Biochemist: Which surface does this nanobody cover on its target, a mannose-6-phosphate isomerase type II C-terminal domain-containing protein?

The target sequence is: MTKEVKIEKDLSRPWGGFVKFIENKPCTVKILQIKKGESLSLQSHKLREEFWYVVSGKIRVTIGKSLKSLKKKILKEGQFISVPKNFLHRIEAVENSKILEISIGRFKENDEIRYEDKYGRK

The starting nanobody is: EVQLVESGGGVVQPGRSLRLSCAASGFTPVDSVDHWVRQAPGKGLEWIGNINKEGTTKYNPSLKSLVTISRDDSTNTLYLQMNSLRAEDTAIYYCARITLSLEDYNIYGLSWSWGKGTLVTVSS

Folding the sequences together gives this model.
């Protein structure tokens, strides 16, 4: 049985449908504008989970439970990814990109762990 | 990418029946819903109905007695059966699919695919 992140949705509306990322919970929502060739640090957070939705452009996402299990995947416009708590993650812009980032949970200044600084190349 | 191609349109006399087909290419996703929509000359889009992944249908109440939507999952083909056609049913008929795909663990895509439409002319 494949382990699956539950995505709340209703696609049967006459006008189309929706995917629901969050309902009635504290969150932070940002647009990330990332220039072609730029990347964010490989990091994790224990207090937050995130969704990244590609509004425009194309990104390469590095994600995994540990440094040994990292996978790289391409996301393009209209695609999104769930980033669970404690997952290592990084975004690199393959082209100029806009990303809707939804962070669910409590923000604390020192919750971020940056793995590039601890384990080698940034 | 899902591609959709409608067929079965043409000129038909009032009172007759017509079945339209929509051939889809692509894999079965996490979830999808297939829609039929039409546009009469000079008018906006009119939703006819849809069928979800489980085969449950919903219909525009004003058309419910005249249409039946079905799908053959083995051929990935969507159907619209129209009965007792009237001149006002003259329109371009479109199929459309809204898809929630899963490409890899935790990577999803939400997208529409539309066919180019097939013309139905109801004329004596």
């Amino acid at each position: 049985m494949t382990k699956e992140v539950k995505i709340e949705k209703d696609l049967s509306r006459p006008w189309g449908g929706f995917v629901k990322f969050i309902e009635n919970k504290p969150c932070t929502v940002k647009i990330l504008q990332i220039k072609k060739g730029e990347s964010l640090s490989l990091q994790s957070h224990k207090l937050r989970e995130e969704f990244w939705y590609v509004v425009s452009g194309k990104i390469r996402v590095t994600i995994g439970k540990s440094l040994k299990s990292l996978k790289k995947k391409i996301l393009k416009e209209g695609q999104f990814i769930s980033v669970p708590k404690n997952f290592l993650h990084r975004i690199e812009a393959v082209e100029n990109s806009k990303i809707l980032e939804i962070s669910i949970g409590r923000f604390k200044e020192n919750d971020e762990i940056r793995y590039e600084d601890k384990y080698g190349r940034k | 990418e899902v591609q959709l191609v409608e067929s079965g349109g043409g000129v038909v006399q009032p009172g007759r029946s017509l079945r339209l087909s929509c051939a889809a290419s692509g894999f079965t996703p996490v979830d999808s819903v297939d829609h039929w929509v039409r546009q009469a000359p000079g008018k906006g889009l009119e939703w006819i109905g849809n069928i979800n992944k489980e085969g449950t249908t919903k219909y525009n109440p004003s058309l419910k007695s005249l249409v039946t939507i079905s799908r053959d999952d083995s051929t990935n083909t969507l159907y619209l059966q129209m009965n007792s056609l009237r001149a006002e049913d003259t329109a371009i008929y479109y199929c459309a699919r809204i898809t929630l795909s899963l490409e890899d663990y935790n990577i999803y895509g939400l997208s529409w695919s539309w066919g180019k439409g097939t013309l139905v002319t109801v004329s004596s």

Structural biologist: It covers a loop region near the target's N-terminus, roughly I7 to V19, and strands running from K73 to S82. The binder's CDR1 and CDR2 meet the loop region, while CDR3 spans both areas. Numbering is sequential along each chain and follows no antibody scheme. Every structure and binding effect we discuss is computed, not measured.

Biochemist: What does L100F do in CDR3?

Structural biologist: It comes out about level in the prediction, so the starting design remains the current lead. L100 lies against target I7, K9 and F80. Phenylalanine keeps those and adds V19, with no clear benefit.

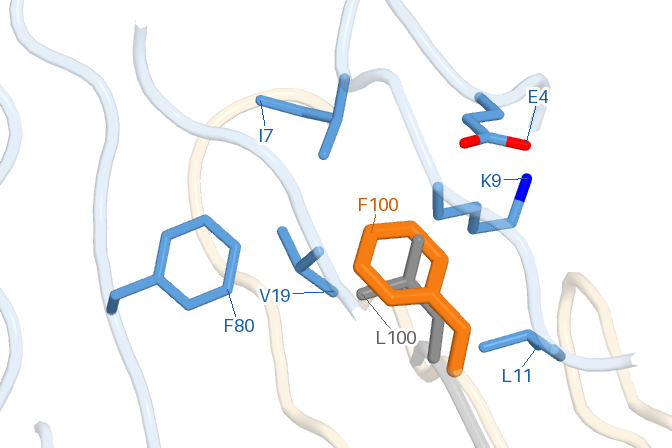
L100F, with the old side chain gray, the new one orange, and target residues including I7, K9, V19 and F80 blue. Throughout, dashed lines are the polar contacts of just the one model drawn; the text follows the consensus of the predictions, so the two can differ.

Biochemist: And I98L, in the same loop?

Structural biologist: The calculation favors it, and it becomes the current lead. Both side chains meet target L11 and G16, while binder L100 loses target F80. Those contacts don't explain the gain, though leucine's shape may fit better.

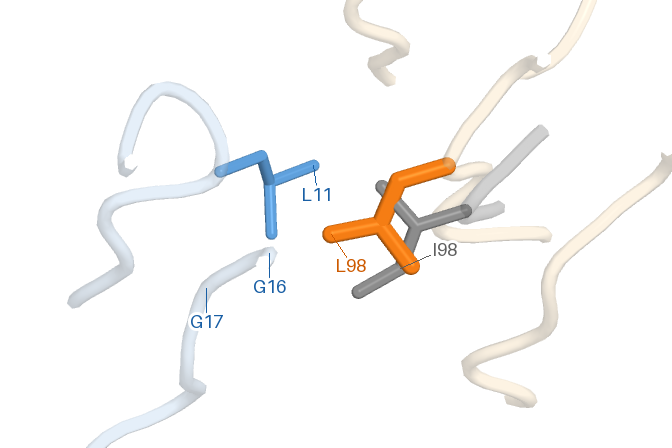
I98L beside target L11, G16 and G17.

Biochemist: How does L100E fare?

Structural biologist: It is expected to hurt badly. Leucine rests against target K9 and V19 in the current lead, but the mutant has no reliable placement. A charge is probably costly in a spot that accepts nonpolar leucine or phenylalanine, even with a lysine nearby.

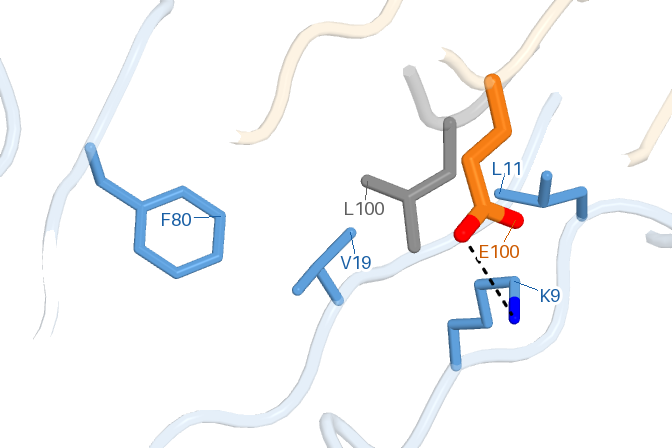
L100E with target K9, L11, V19 and F80.

Biochemist: What about L98W/I107M?

Structural biologist: That mutant comes out far behind, without a dependable predicted complex. Binder L98 normally meets target L11 and G16, and I107 sits against target K73, L75, Q79 and I81. Tryptophan may be too bulky, but the mutations' effects can't be separated.

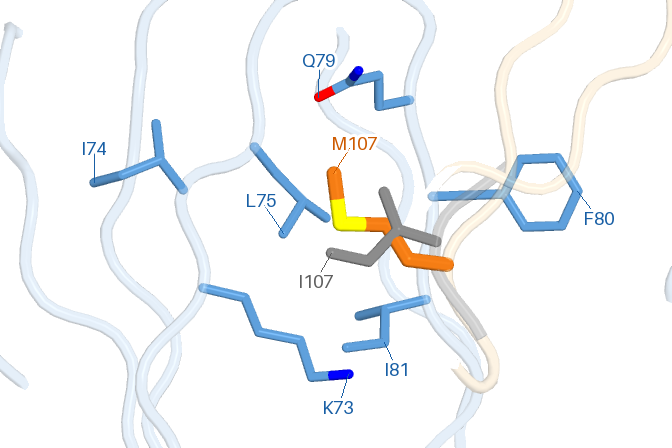
I107M among target K73, L75, Q79 and I81.

Biochemist: And N106F/I107V?

Structural biologist: The prediction is essentially a tie, so neither is kept. F106 retains the backbone pairing with target S82, but trades asparagine's hydrogen bond to K73 and contact with I81 for nonpolar contacts with P84 and F87. Binder V107 covers much the same patch as isoleucine, minus target Q79.

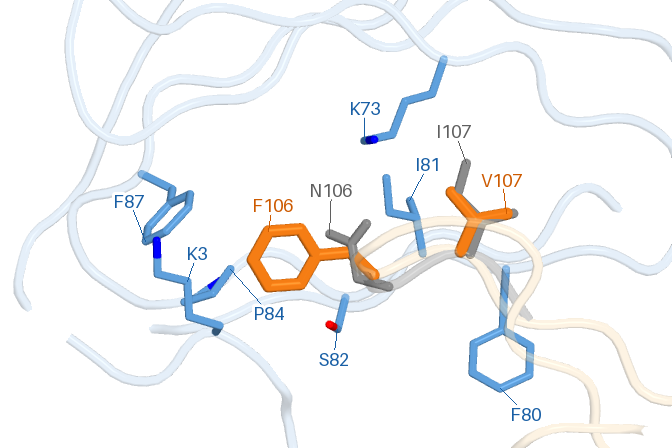
N106F/I107V near target K73, I81, S82, P84 and F87.

Biochemist: What happens with N50K/L102I/Y105W/W112S?

Structural biologist: The calculation strongly disfavors it and cannot place it with confidence. In the current lead, CDR2's N50 hydrogen-bonds to the target's S12 backbone, Y105 meets target K3, W112 covers target G16, and L102 has no steady partner. Removing the broad tryptophan ring could matter, though no mutation is isolated.

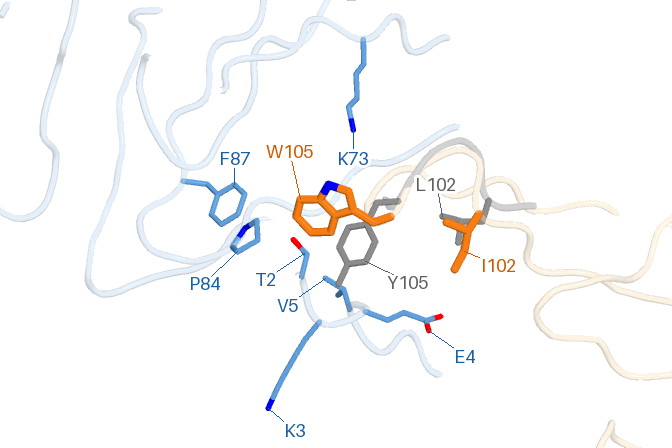
L102I/Y105W with target K3, V5, K73, P84 and F87.

Biochemist: How about G109P/W112Y, late in CDR3?

Structural biologist: It falls far behind in the prediction, leaving the binding mode uncertain. Binder G109 only grazes target G78, but proline might distort the neighboring backbone. Tyrosine might also cover target G16 less well than W112 does.

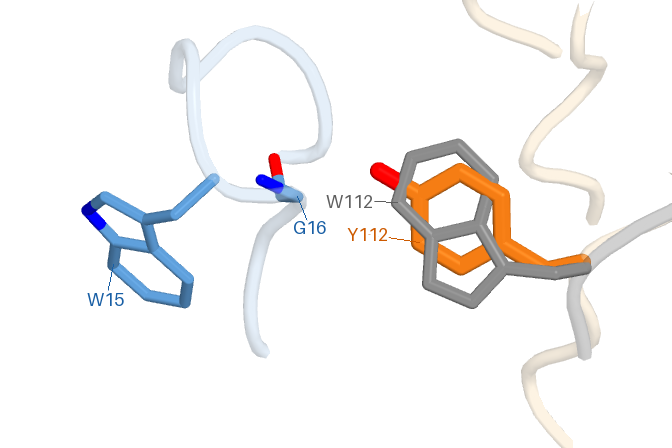
W112Y, laid onto the earlier design's pose, beside target W15 and G16.

Biochemist: And D31E/L98N/N106H/Y108K?

Structural biologist: Together they are expected to hurt greatly, and no convincing complex emerges. They put several contacts at risk: CDR1's D31 forms a salt bridge with target K9, L98 meets target L11, N106 bonds to target K73 and S82, and Y108 lies against target I7 and F80. Polar asparagine beside L11 is one plausible problem.

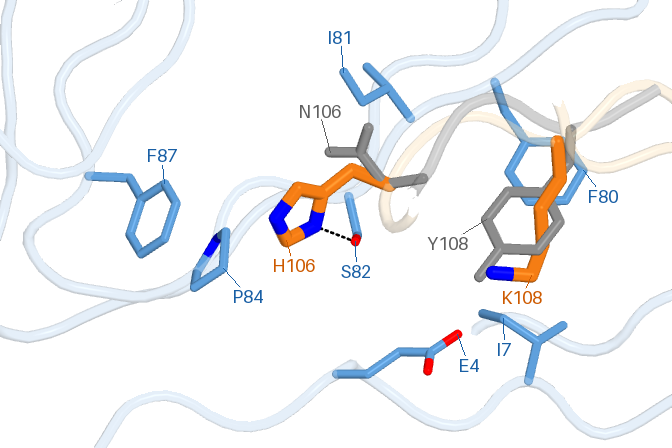
N106H/Y108K near target I7, F80, I81 and S82.

Biochemist: What does N50L/Y105E give?

Structural biologist: It comes out ahead in the prediction, and both mutations join I98L in the current lead. L50 rests against target S12 in place of the old hydrogen bond, and binder K58 now bonds to that backbone. Position 105 leaves target K3 and just brushes K71. Binder H35 and L110 also gain target P14 and L11, respectively. A closer fit along the target loop may explain it, but the credit belongs to the pair.

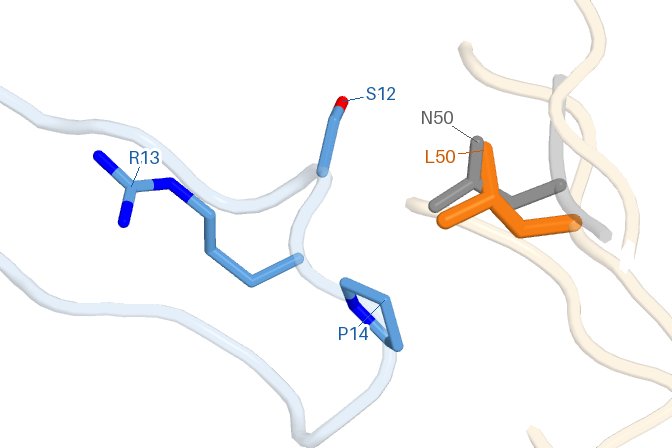
N50L beside target S12, R13 and P14.

Biochemist: What about V30I/N52D/I107V/Y108W?

Structural biologist: The calculation has no real preference, so the current lead stands. W108 keeps tyrosine's contacts and adds target V5, I81 and S82, and V107 also reaches I81. However, binder position 30 loses target V5, L110 loses target L11, and position 52 still only skims target S12. Gains and losses may cancel.

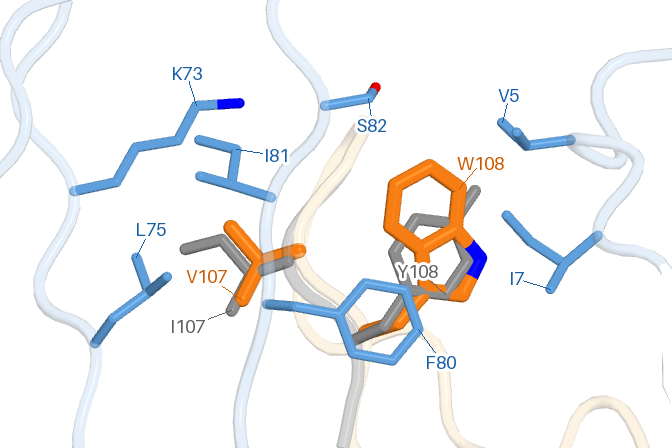
I107V/Y108W among target V5, I7, L75, F80, I81 and S82.

Biochemist: And I107V alone?

Structural biologist: It is expected to make little difference and isn't kept. Valine holds target K73 and L75 and exchanges Q79 for I81, while nearby polar contacts rearrange. Either branched, nonpolar side chain seems to suit this strand surface.

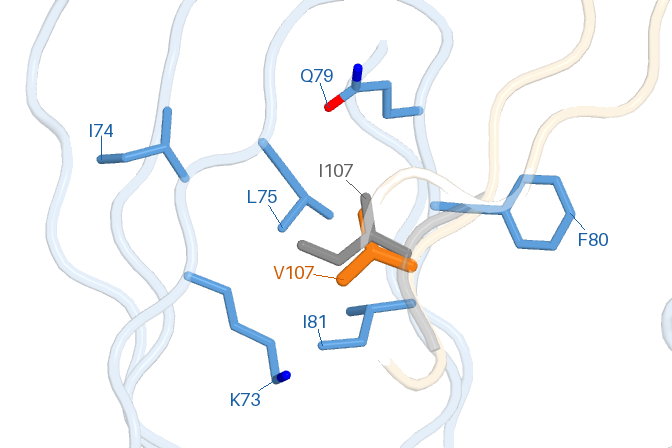
I107V with target K73, L75, Q79 and I81.

Biochemist: How does I107V/Y108V compare?

Structural biologist: It is heavily disfavored by the calculation. Since I107V alone is neutral, Y108V is the likely cause. V108 keeps both its contact and its backbone hydrogen bond with target F80 but loses I7, suggesting that this position needs a longer side chain.

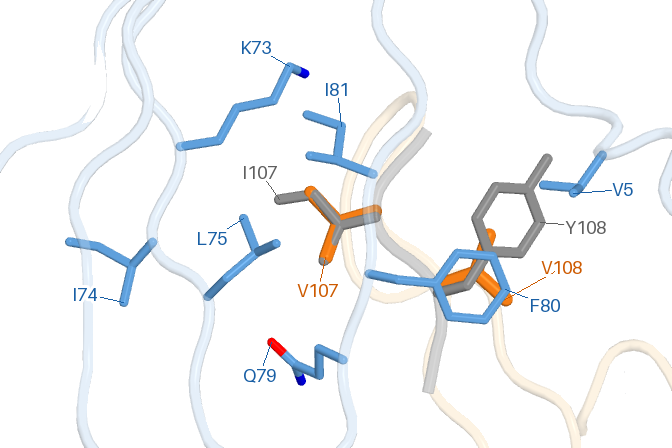
I107V/Y108V near target K73, L75, Q79 and F80.

Biochemist: What does H35W do in CDR1?

Structural biologist: The prediction puts it far behind. Histidine touches target P14, and tryptophan extends to W15 and G16 as well. Yet binder V33 loses target S12, and D104 and N106 lose hydrogen bonds to target K73. Despite some new contacts elsewhere, the larger ring may push the interface out of alignment.

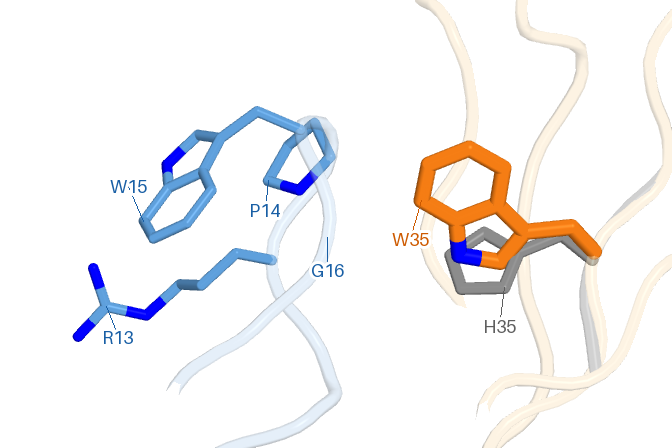
H35W beside target P14, W15 and G16.

Biochemist: And L102D in CDR3?

Structural biologist: That is expected to hurt. In the current lead, L102 leans on target K3, whereas aspartate finds no steady partner despite its complementary charge. Binder N106 also loses target K73 and I81, so the effect may spread along the loop.

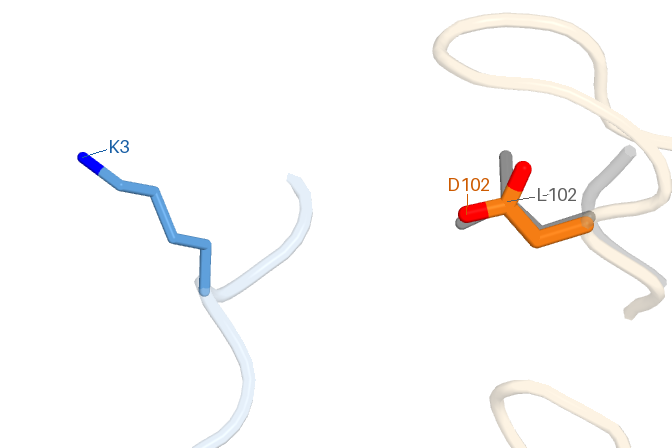
L102D with target K3.

Biochemist: What about Y108R/G109A?

Structural biologist: It draws roughly even in the calculation and isn't carried forward. Like tyrosine, arginine reaches target I7 and F80 and keeps the backbone bond, so reach may matter more than aromaticity. A109 turns glycine's glancing contact with target Q79 into a fuller one.

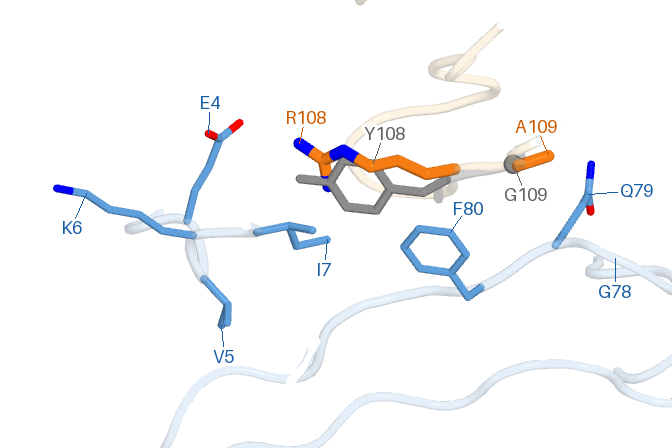
Y108R/G109A near target I7, G78, Q79 and F80.

Biochemist: How does E103L/N106L/I107V/G109T fare?

Structural biologist: It is favored by the calculation, and all four enter the current lead. L103 settles against target Q79, which glutamate hardly reaches. L106 gives up the hydrogen bond to target K73 but pairs with the S82 backbone and meets nonpolar P84 and F87. V107 trades target Q79 for I81, while T109 meets Q79 and hydrogen-bonds to the target's G78 backbone. Binder D104 also gains a salt bridge with K73. Fuller coverage of the strands may be the reason, but no single mutation can claim it.

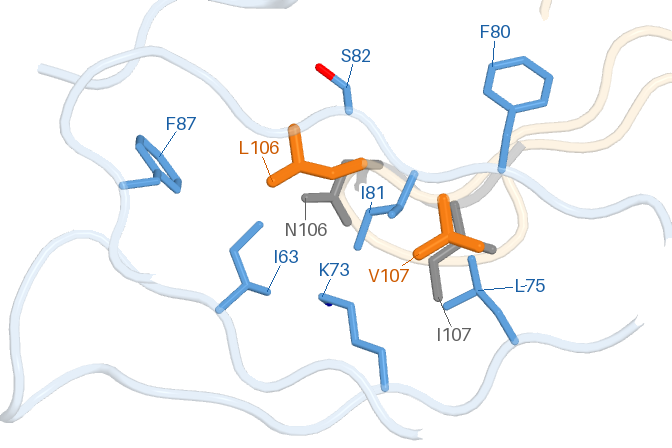
N106L/I107V among target K73, L75, I81, S82 and F87.

Biochemist: And L98G/D104N?

Structural biologist: This mutant trails by a wide margin in the prediction. Without a side chain, position 98 loses target G16 and scarcely reaches L11. N104 replaces the salt bridge to target K73 with a hydrogen bond. Lost packing, lost charge or both could be responsible.

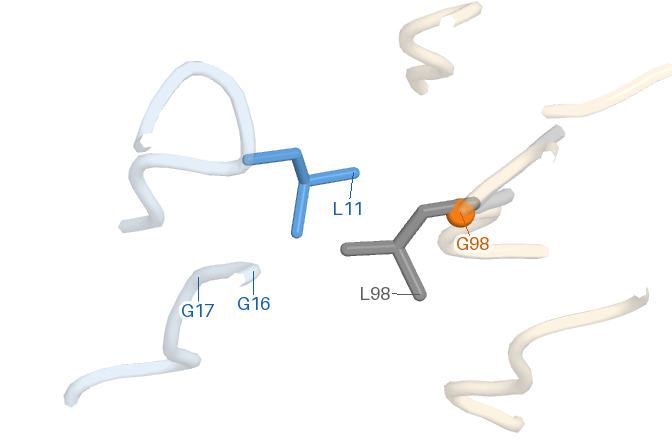
L98G beside target L11, G16 and G17.

Biochemist: What does E105D/L106G do?

Structural biologist: The predicted result is about unchanged, so the current lead stays. The shorter D105 loses glutamate's salt bridge to target K71, and G106 loses target P84 and F87. Their backbone hydrogen bonds to target K73 and S82 persist, suggesting these side chains are dispensable here.

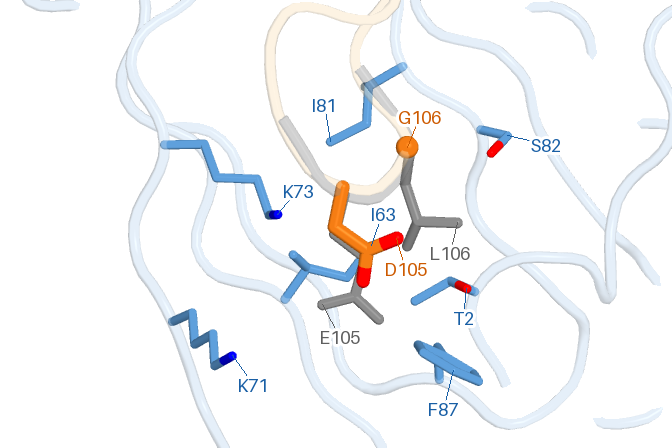
E105D/L106G with target K71, K73, S82 and F87.

Biochemist: Which design is best overall?

Structural biologist: The one carrying N50L/I98L/E103L/Y105E/N106L/I107V/G109T. It comes out far ahead of the start in the prediction, with a confidently modelled interface.

Its sequence is: EVQLVESGGGVVQPGRSLRLSCAASGFTPVDSVDHWVRQAPGKGLEWIGLINKEGTTKYNPSLKSLVTISRDDSTNTLYLQMNSLRAEDTAIYYCARLTLSLLDELVYTLSWSWGKGTLVTVSS

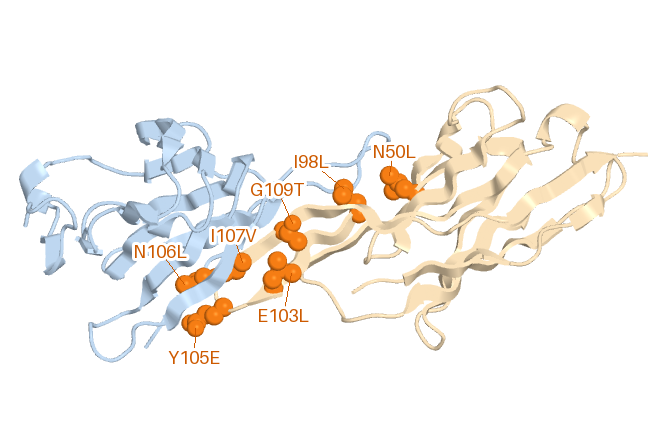
The whole final complex, with the target pale blue, the binder pale orange, and side chains that differ from the start as orange spheres.

Biochemist: So what does this target want from a binder?

Structural biologist: Against the target loop, the predictions favor nonpolar CDR3 side chains: leucine at 98 by target L11 and G16, and leucine or phenylalanine at 100. Position 108 appears to need enough length to span target I7 and F80, as tyrosine, tryptophan and arginine do. Binder D31, V33, W47, K58, L110 and W112 complete the loop contacts, though their individual importance is untested.

Along the strands, the favored design pairs its backbone with target F80 and S82, puts a branched nonpolar residue at 107, and sets D104 against target K73. Leucines at binder positions 50 and 103 and threonine at 109 are favored as parts of combinations, while 105 and 106 look permissive.

The predictions argue against acidic residues at binder positions 100 and 102, tryptophan at 35 and a short side chain at 108. They also disfavor every combination tried that replaces L98 or W112.